The target was the YvfG protein from Sporolactobacillaceae.

Target sequence: MNTDIFSVDYFKEALRIHIEKNKDAVKPIHAANSYYRSIVASVIYDTRHKKMDLILRLRNLDQAYNEIKAEIREKASSGQ

Starting minibinder: PTLVELIIEMVKRFFGIPAEEILEDLKDFEKEANSRKFKSEKDKLRWIAKTVNEIFDKGDKIKAAQQ

Co-folded model of the target and the binder:
């Protein structure tokens, strides 16, 4: 398990946890969208880091988000 | 790829087929980000975060109005 913060694997695990925590209230895709929007703003507002670090974090978040969306679509296709 | 360019691609991808108003807002966002004089880099990043949130909110409202 990759535990490095701001890595692709870190964001994927955070997304999965958020989806699971909210599974009784919202559909997985809506939970993922809400998390994504909030973290995009949070990463940008965290000005302790250089611009290059922000770009890497946003790329990692975006990659994680798209991979989680693909997992959700595959589950919906095969589970239904 | 610049921070602004990355953000524009992320927002486009988030909405998939964004409304024309959203596409125009992203074009205006890019133009202003590249031409506006900010007090500091932190001020620019704060403006970027606020503007991106506003575009996300508008896009969601447009989708909700379409049912």
């Amino acid at each position: 398990m990759n535990t490095d913060i701001f890595s692709v694997d870190y964001f994927k695990e955070a997304l999965r946890i958020h989806i699971e925590k909210n599974k009784d209230a919202v559909k997985p895709i809506h939970a993922a969208n809400s998390y994504y929007r909030s973290i995009v703003a949070s990463v940008i507002y965290d000005t302790r880091h250089k611009k290059m670090d922000l770009i890497l974090r946003l790329r990692n978040l975006d990659q994680a988000y798209n991979e989680i969306k693909a997992e959700i679509r595959e589950k919906a296709s095969s589970g239904q | 790829p610049t921070l602004v360019e990355l953000i524009i691609e992320m927002v486009k991808r988030f909405f998939g087929i964004p409304a024309e108003e959203i596409l125009e807002d992203l074009k205006d966002f890019e133009k202003e980000a590249n031409s506006r004089k900010f007090k500091s880099e932190k001020d620019k990043l704060r403006w970027i975060a606020k503007t991106v949130n506003e575009i996300f909110d508008k896009g969601d409202k447009i989708k909700a109005a379409q049912q």

Every structure and binding outcome here came from prediction, with nothing measured.

The first design put I48Y+A49W into helix 3 of the starting binder, which served as the initial reference. Binder I48 had rested against target I44, and binder A49 against target I44 and Y45. The variant was predicted to be a weaker binder than the reference. It could not be placed reliably on the target, so its contacts were unknown. Two aromatic rings may have been too much bulk for a closely fitting patch, particularly where alanine had offered only a methyl group.

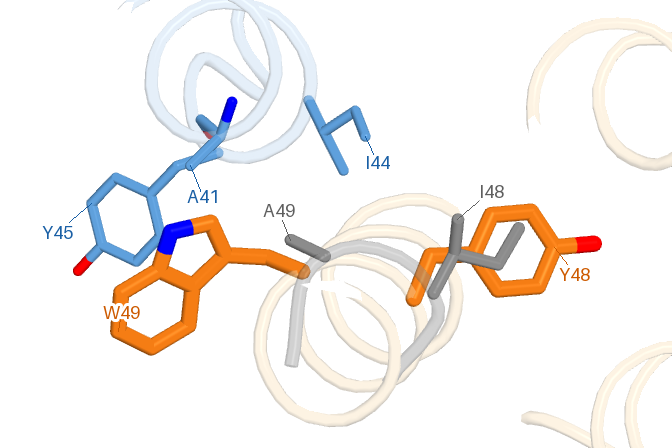
Binder substitutions I48Y+A49W are shown with target A41, I44 and Y45, with old side chains in gray, new ones in orange and target residues in blue. These views use one predicted model apiece and draw its polar contacts as dashes; a bond that most other predictions lack is treated as absent in the text.

L3Q+F14W changed both ends of helix 1. Binder L3 had touched target K51 and I55, while binder F14 had nestled among target N33, Y36, R37 and Y65. Binding was expected to fall sharply. No dependable complex emerged. Tryptophan may have overfilled the phenylalanine site, or glutamine may have been a poor partner for the target's nonpolar I55.

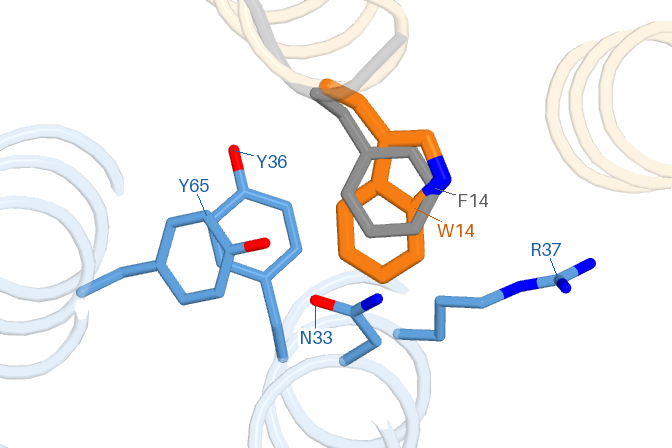
Binder F14W is shown with target N33, Y36, R37 and Y65.

R13H+K50F replaced a helix 1 arginine that formed a salt bridge with target D62 and a helix 3 lysine that grazed target Y45. In the prediction, the pair left the binder about as potent as the reference, and it was not kept. Binder H13 only brushed target D62 and K69, and binder F50 found no lasting partner. The salt bridge therefore looked dispensable, perhaps because water competes well for charged groups.

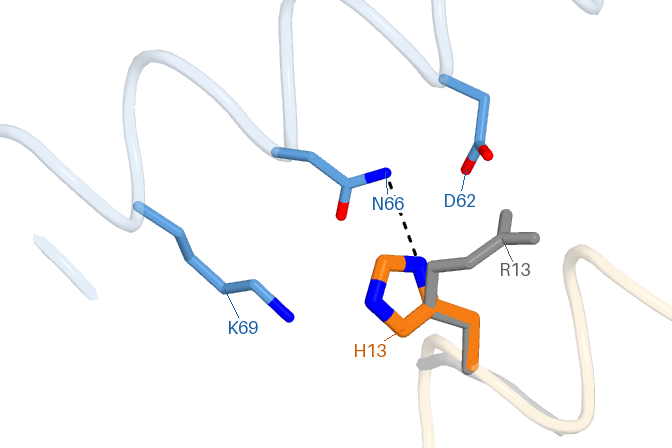
Binder R13H appears beside target D62, N66 and K69.

In M10R+D60S, the original helix 1 methionine had lain against target Y36, L58 and D62, and the helix 3 aspartate had leaned on target R37 and paired with its charge. The modelled grip loosened greatly, leaving the binding geometry uncertain. Burying arginine beside nonpolar side chains was a plausible cost, even with an acid nearby, although serine also removed a charged partner for target R37.

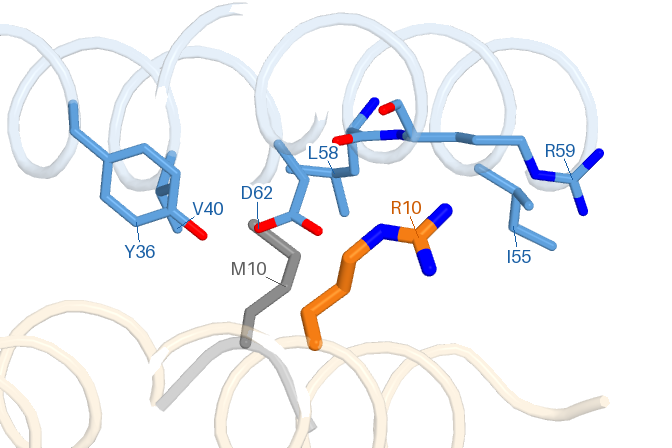
Binder M10R is drawn with target Y36, V40, I55, L58, R59 and D62.

L6W+A49Q altered a helix 1 leucine that contacted target I55, L58 and R59, along with the helix 3 alanine facing target I44 and Y45. This variant was computed to be a weaker binder than the reference. Its position on the target was unresolved. Both replacements added volume, so either could have held the helices away from the target surface.

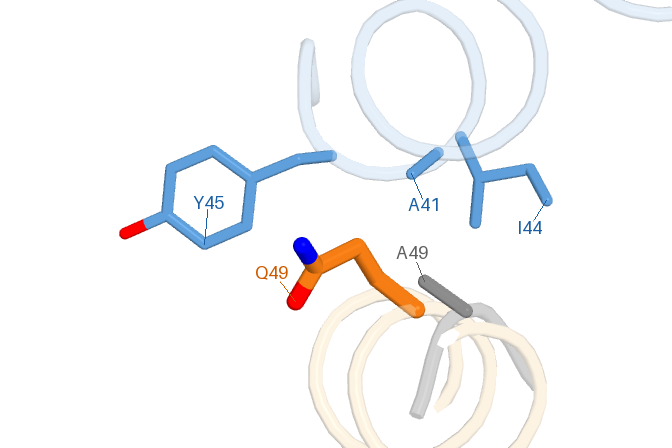
Binder A49Q is shown near target A41, I44 and Y45.

E41W+D60E changed opposite ends of helix 3. Binder E41 had only skimmed target K51, whereas binder D60 had made both packing contact and a salt bridge with target R37. Binding was expected to rise, and this design became the reference. Binder W41 lay against target K51, while binder E60 kept only a light touch on target R37. Elsewhere, binder L3 reached target L54, binder L45 reached target I44, and binder N53 gained a hydrogen bond to target R37. A broad indole ring can cover the hydrocarbon part of a lysine, which may have helped, but neither substitution was tested alone.

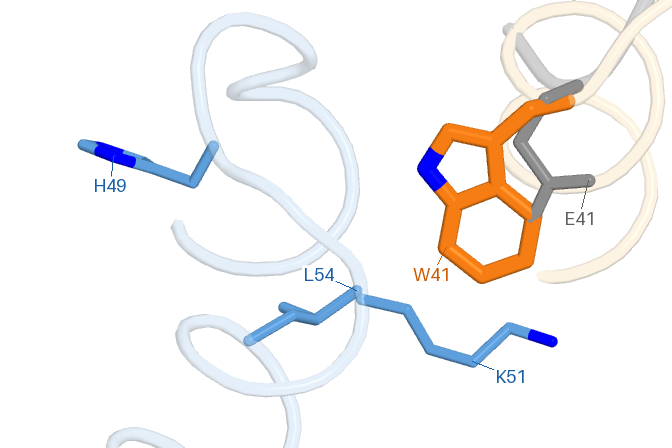
Binder E41W appears with target H49, K51 and L54.

I7L was a single substitution in helix 1, where isoleucine had made glancing contact with target I44 and L58. It rendered the binder far more potent than the reference in the prediction, and it was carried forward. Leucine settled against both of those residues. Binder F56 also gained packing with target Y36, as did binder E60 with target R37, while binder L45 lost target T47 and binder I48 lost target I44. Leucine and isoleucine are the same size, so shape was the likely explanation: branching one carbon farther from the backbone seemed to bring the methyl groups onto this hydrophobic patch. Leucine's greater preference for helices may also have contributed.

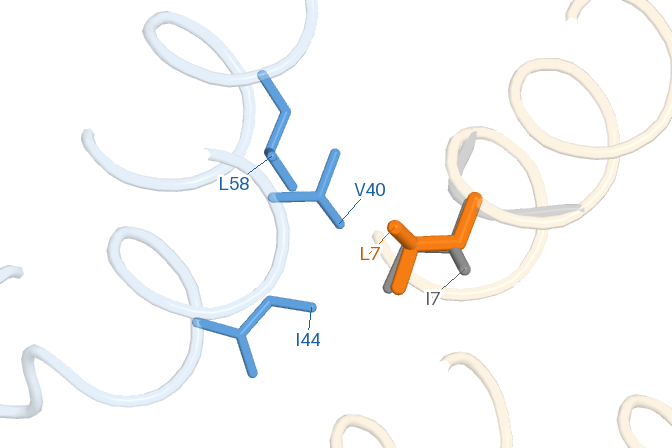
Binder I7L is drawn with target V40, I44 and L58.

L45M+K63E involved two helix 3 positions. Binder L45 had sat against target I44 and L54, and binder K63 had made no consistent contact. The predicted grip tightened, making this the new reference. Binder M45 kept target I44 and exchanged target L54 for T47, while binder E63 stayed off the interface. Binder R46 gained packing with target Y45 and binder I48 regained target I44, although binder E60 lost its packing with target R37. Flexible methionine may have let the helix seat better, but an indirect effect of the charge reversal could not be excluded.

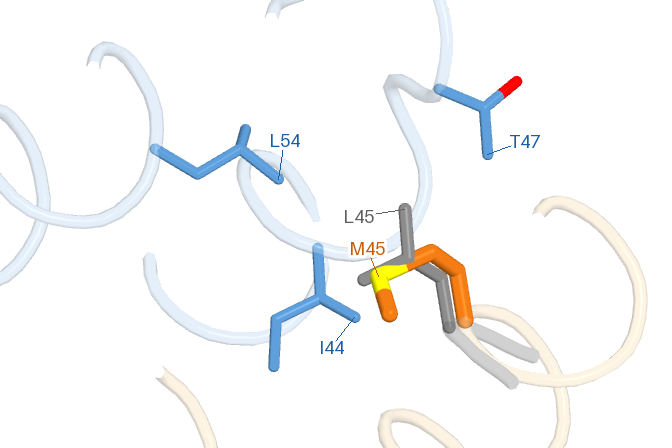
Binder L45M is shown beside target I44, T47 and L54.

F14Y+K37E added a hydroxyl to the helix 1 ring surrounded by target N33, Y36, R37 and Y65, and reversed the charge of a binder loop residue with no regular target partner. The result was a much weaker predicted binder than the reference. Binder Y14 lost target Y65 but kept its other neighbors. Binder R46, I48 and F56 lost their packing with target Y45, I44 and Y36, respectively, and new contacts from binder R13 and M45 evidently did not compensate. The hydroxyl may have fitted poorly and shifted the whole binder, though the loop substitution could have played a part.

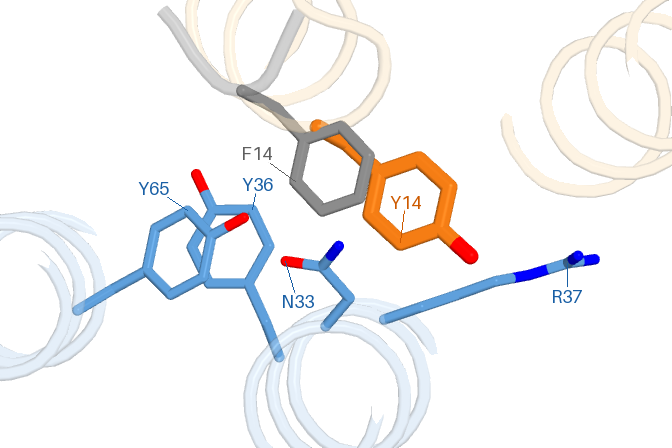
Binder F14Y appears among target N33, Y36, R37 and Y65.

M10E alone replaced the helix 1 methionine lying against target Y36, L58 and D62. Binding was expected to drop steeply, and no trustworthy arrangement of the complex was found. Glutamate is roughly as long as methionine, which pointed to charge as the problem. A carboxylate here would have had to shed water beside nonpolar groups while also approaching the target's acidic D62.

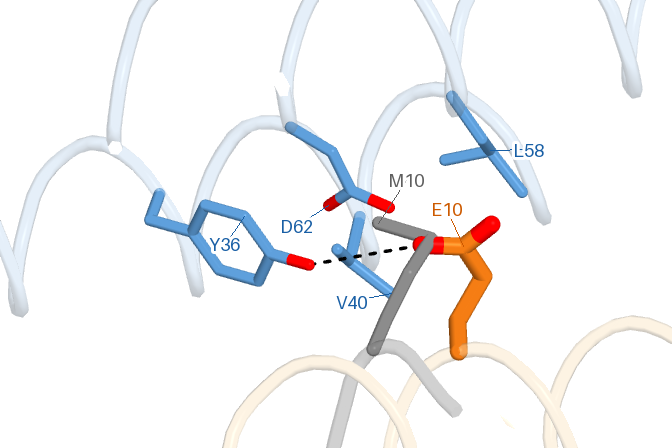
Binder M10E is shown with target Y36, V40, L58 and D62.

M10T+D57S changed the same methionine together with a helix 3 aspartate that, in this reference, only brushed target R37. The pair was predicted to leave the binder far less potent. Its contacts could not be assigned reliably. Threonine is short, polar and branched near the backbone, so it probably could not fill the methionine's space, although losing the aspartate may have added to the cost.

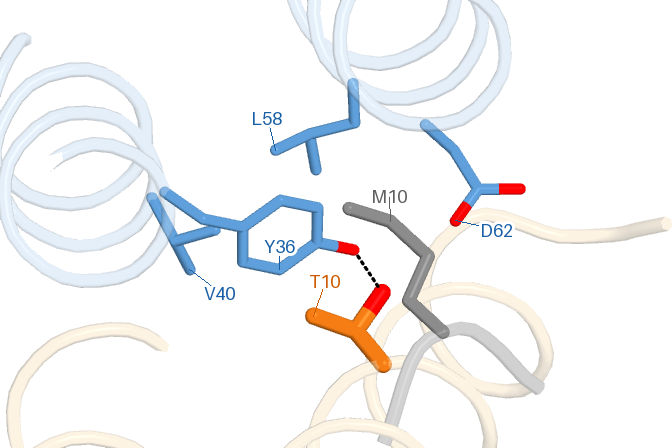
Binder M10T is drawn beside target Y36, V40, L58 and D62.

L3E+F14T again changed both ends of helix 1. Binder L3 by then made only light contact with target K51, I55 and L58, while binder F14 still sat among target N33, Y36, R37 and Y65. The computed grip loosened severely, with no well-defined bound position. Removing a well-surrounded aromatic ring seemed the likelier cause, but glutamate also brought charge close to nonpolar target residues.

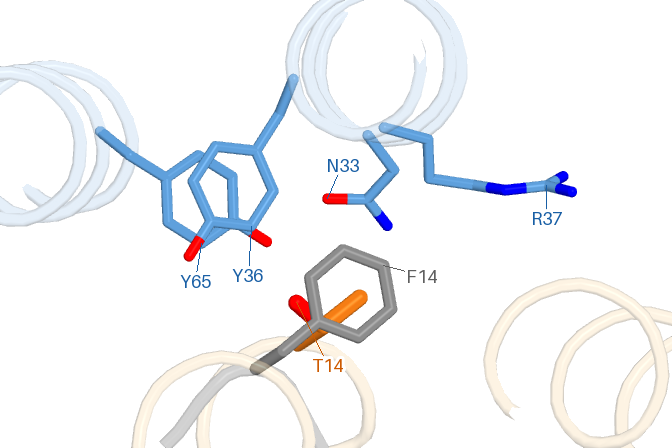
Binder F14T is shown with target N33, Y36, R37 and Y65.

M10F put an aromatic side chain where binder methionine had met target Y36, L58 and D62. It was modelled as a far weaker binder than the reference, and no credible docking geometry was obtained. Hydrophobicity alone was apparently insufficient. Taken with the arginine, glutamate and threonine designs, this suggested a site suited to a long, uncharged chain that could bend where a rigid ring could not.

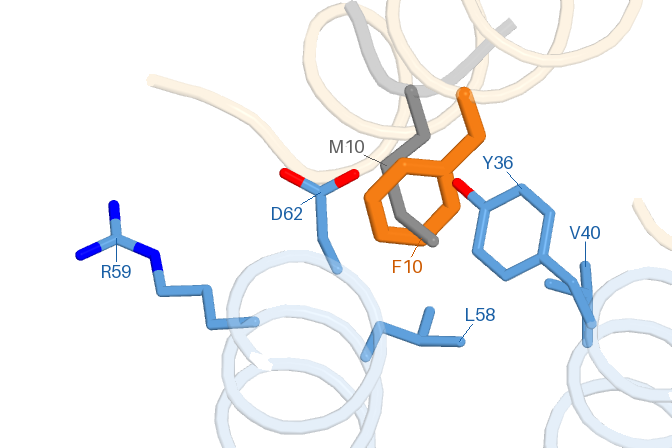
Binder M10F appears with target Y36, V40, L58, R59 and D62.

L6D+R46V replaced the helix 1 leucine against target I55, L58 and R59 and the helix 3 arginine against target Y45. Binding was expected to fall. Binder D6 formed a salt bridge with target R59 but gave up the leucine's packing. Binder V46 still touched target Y45, and binder E60 regained packing with target R37. The new ion pair probably failed to repay the lost hydrophobic contact, though the valine's effect was not separated out.

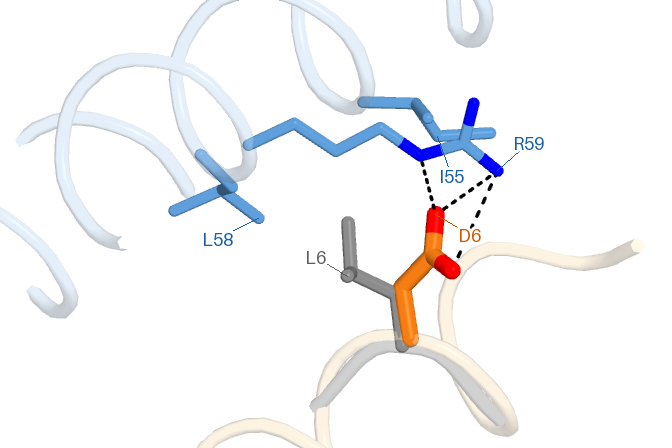
Binder L6D is drawn with target I55, L58 and R59.

F14Y+W41E combined tyrosine at the site lined by target N33, Y36, R37 and Y65 with a return to glutamate where binder W41 had covered target K51. The prediction made this binder much less potent than the reference. Binder Y14 retained only target N33 and Y36, and binder E41 formed a salt bridge with target K51. Both designs containing F14Y lost that ring's contact with target Y65, which cast suspicion on the hydroxyl, but here the missing tryptophan could also have mattered.

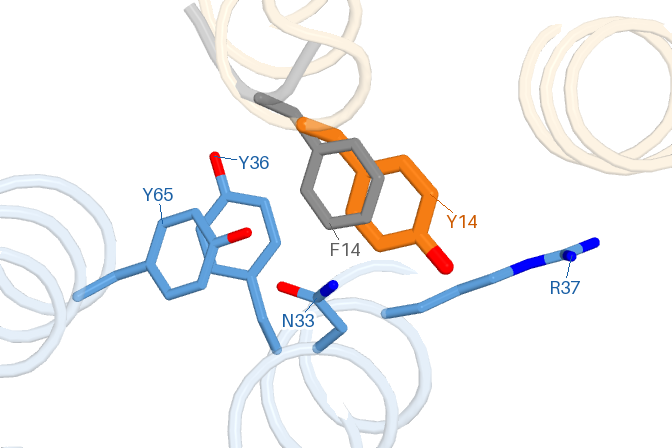
Binder F14Y is shown beside target N33, Y36, R37 and Y65.

I48K+F56W changed the helix 3 residues that rested on target I44 and on target Y36 and R37, respectively. The modelled grip became far looser, and the binder's orientation was left in doubt. Lysine may have put charge against a hydrophobic surface, tryptophan may have crowded the phenylalanine site, or both.

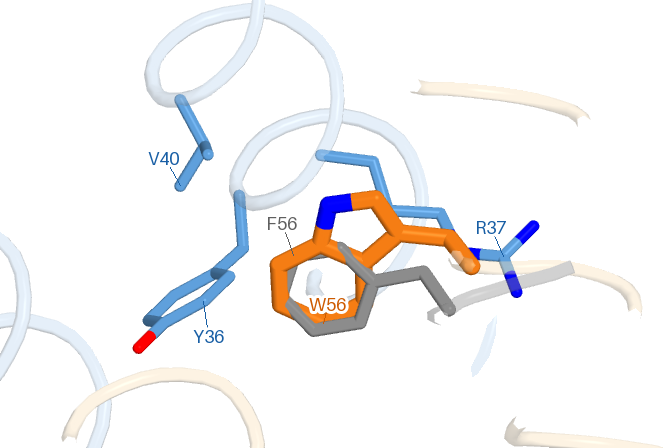
Binder F56W appears with target Y36, R37 and V40.

N53Q lengthened a helix 3 residue that hydrogen bonded to target R37 through both backbone and side-chain interactions. The variant was a weaker predicted binder than the reference. Yet binder Q53 still hydrogen bonded to target R37, including its backbone, and also touched target A41, while binder E60 gained packing with target R37. These contacts did not explain the decline. One possibility was the cost of holding a longer, more flexible side chain still.

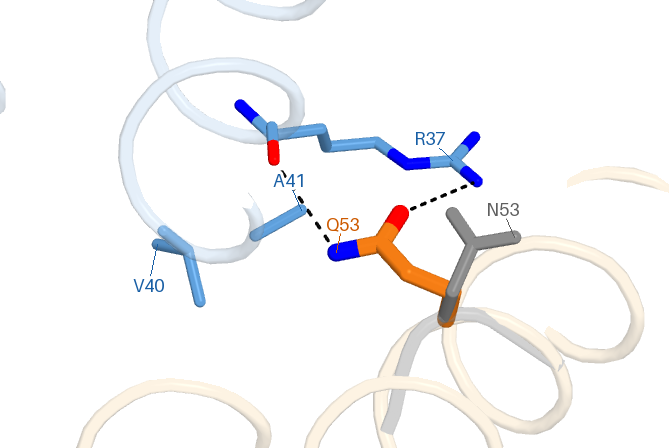
Binder N53Q is drawn with target R37, V40 and A41.

I17D+E60D changed a binder loop isoleucine with no persistent target contact and shortened the helix 3 glutamate paired with target R37. Binding was expected to fall a long way. Binder D60 kept the salt bridge and binder D17 remained off the interface, so the contacts offered no clear reason. The isoleucine might have supported the binder's own fold, or the shorter acid might have paired less favorably.

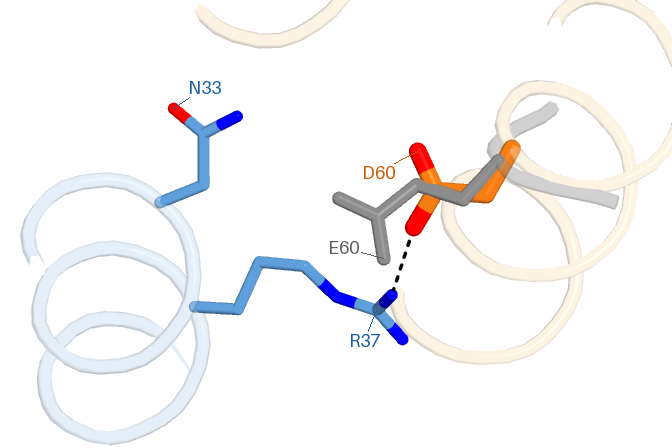
Binder E60D is shown with target N33 and R37.

F56L exchanged the helix 3 ring lying against target Y36 and R37 for a smaller aliphatic side chain. It was predicted to render the binder far less potent than the reference, and it yielded no reliable complex. Leucine presumably lacked the reach and flat face that suit tyrosine and arginine neighbors. Since the design containing F56W also fared badly, the fit may have been specific to phenylalanine.

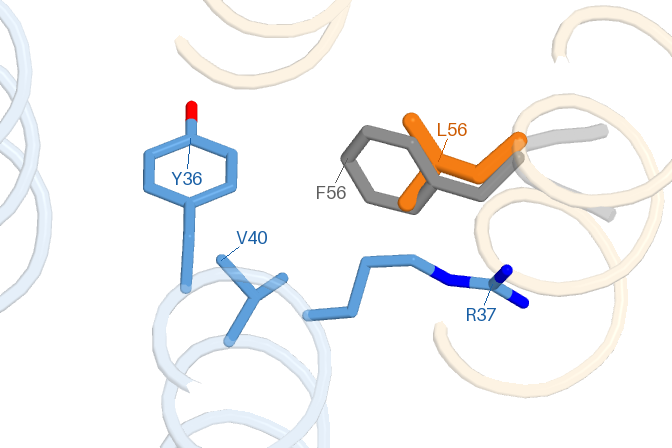
Binder F56L appears beside target Y36, R37 and V40.

The best design overall carried I7L+E41W+L45M+D60E+K63E. It was predicted to bind far better than the starting binder, and its interface was modelled with confidence.

Final sequence: PTLVELLIEMVKRFFGIPAEEILEDLKDFEKEANSRKFKSWKDKMRWIAKTVNEIFDKGEKIEAAQQ

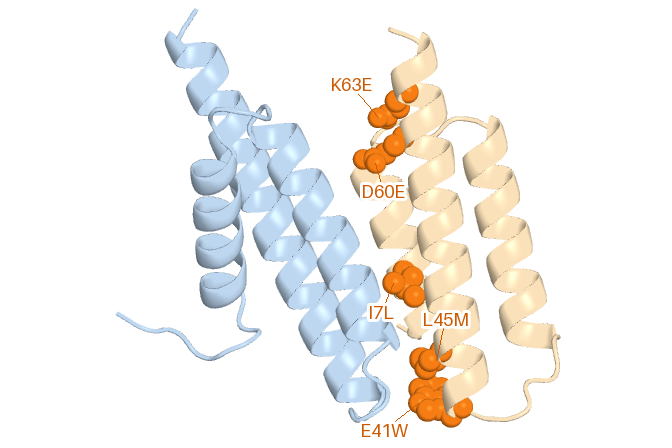
The whole final complex is shown with the target in pale blue, the binder in pale orange and the side chains that differ from the start as orange spheres.

Overall, the predictions favored closely fitted nonpolar side chains on binder helices 1 and 3. On helix 1, that meant leucines at positions 6 and 7 against target I44, I55 and L58, flexible methionine at 10 against target Y36 and L58, and phenylalanine at 14 among target N33, Y36, R37 and Y65. On helix 3, they favored phenylalanine at 56 beside target Y36 and R37, with asparagine at 53 and glutamate at 60 as polar partners for that arginine. The best design also covered target K51 with binder W41 and met target I44 with binder M45, I48 and the small A49. The evidence was cleanest for binder L7, M10, N53 and F56, since those positions were varied alone, while the salt bridge from binder R13 appeared optional.

The predictions disfavored designs that put charged or small polar residues at the hydrophobic positions, enlarged binder A49 or either interface phenylalanine, or traded nonpolar packing for a salt bridge. Even conservative substitutions moved predicted binding a long way in either direction, so side-chain shape deserved as much attention as chemical class.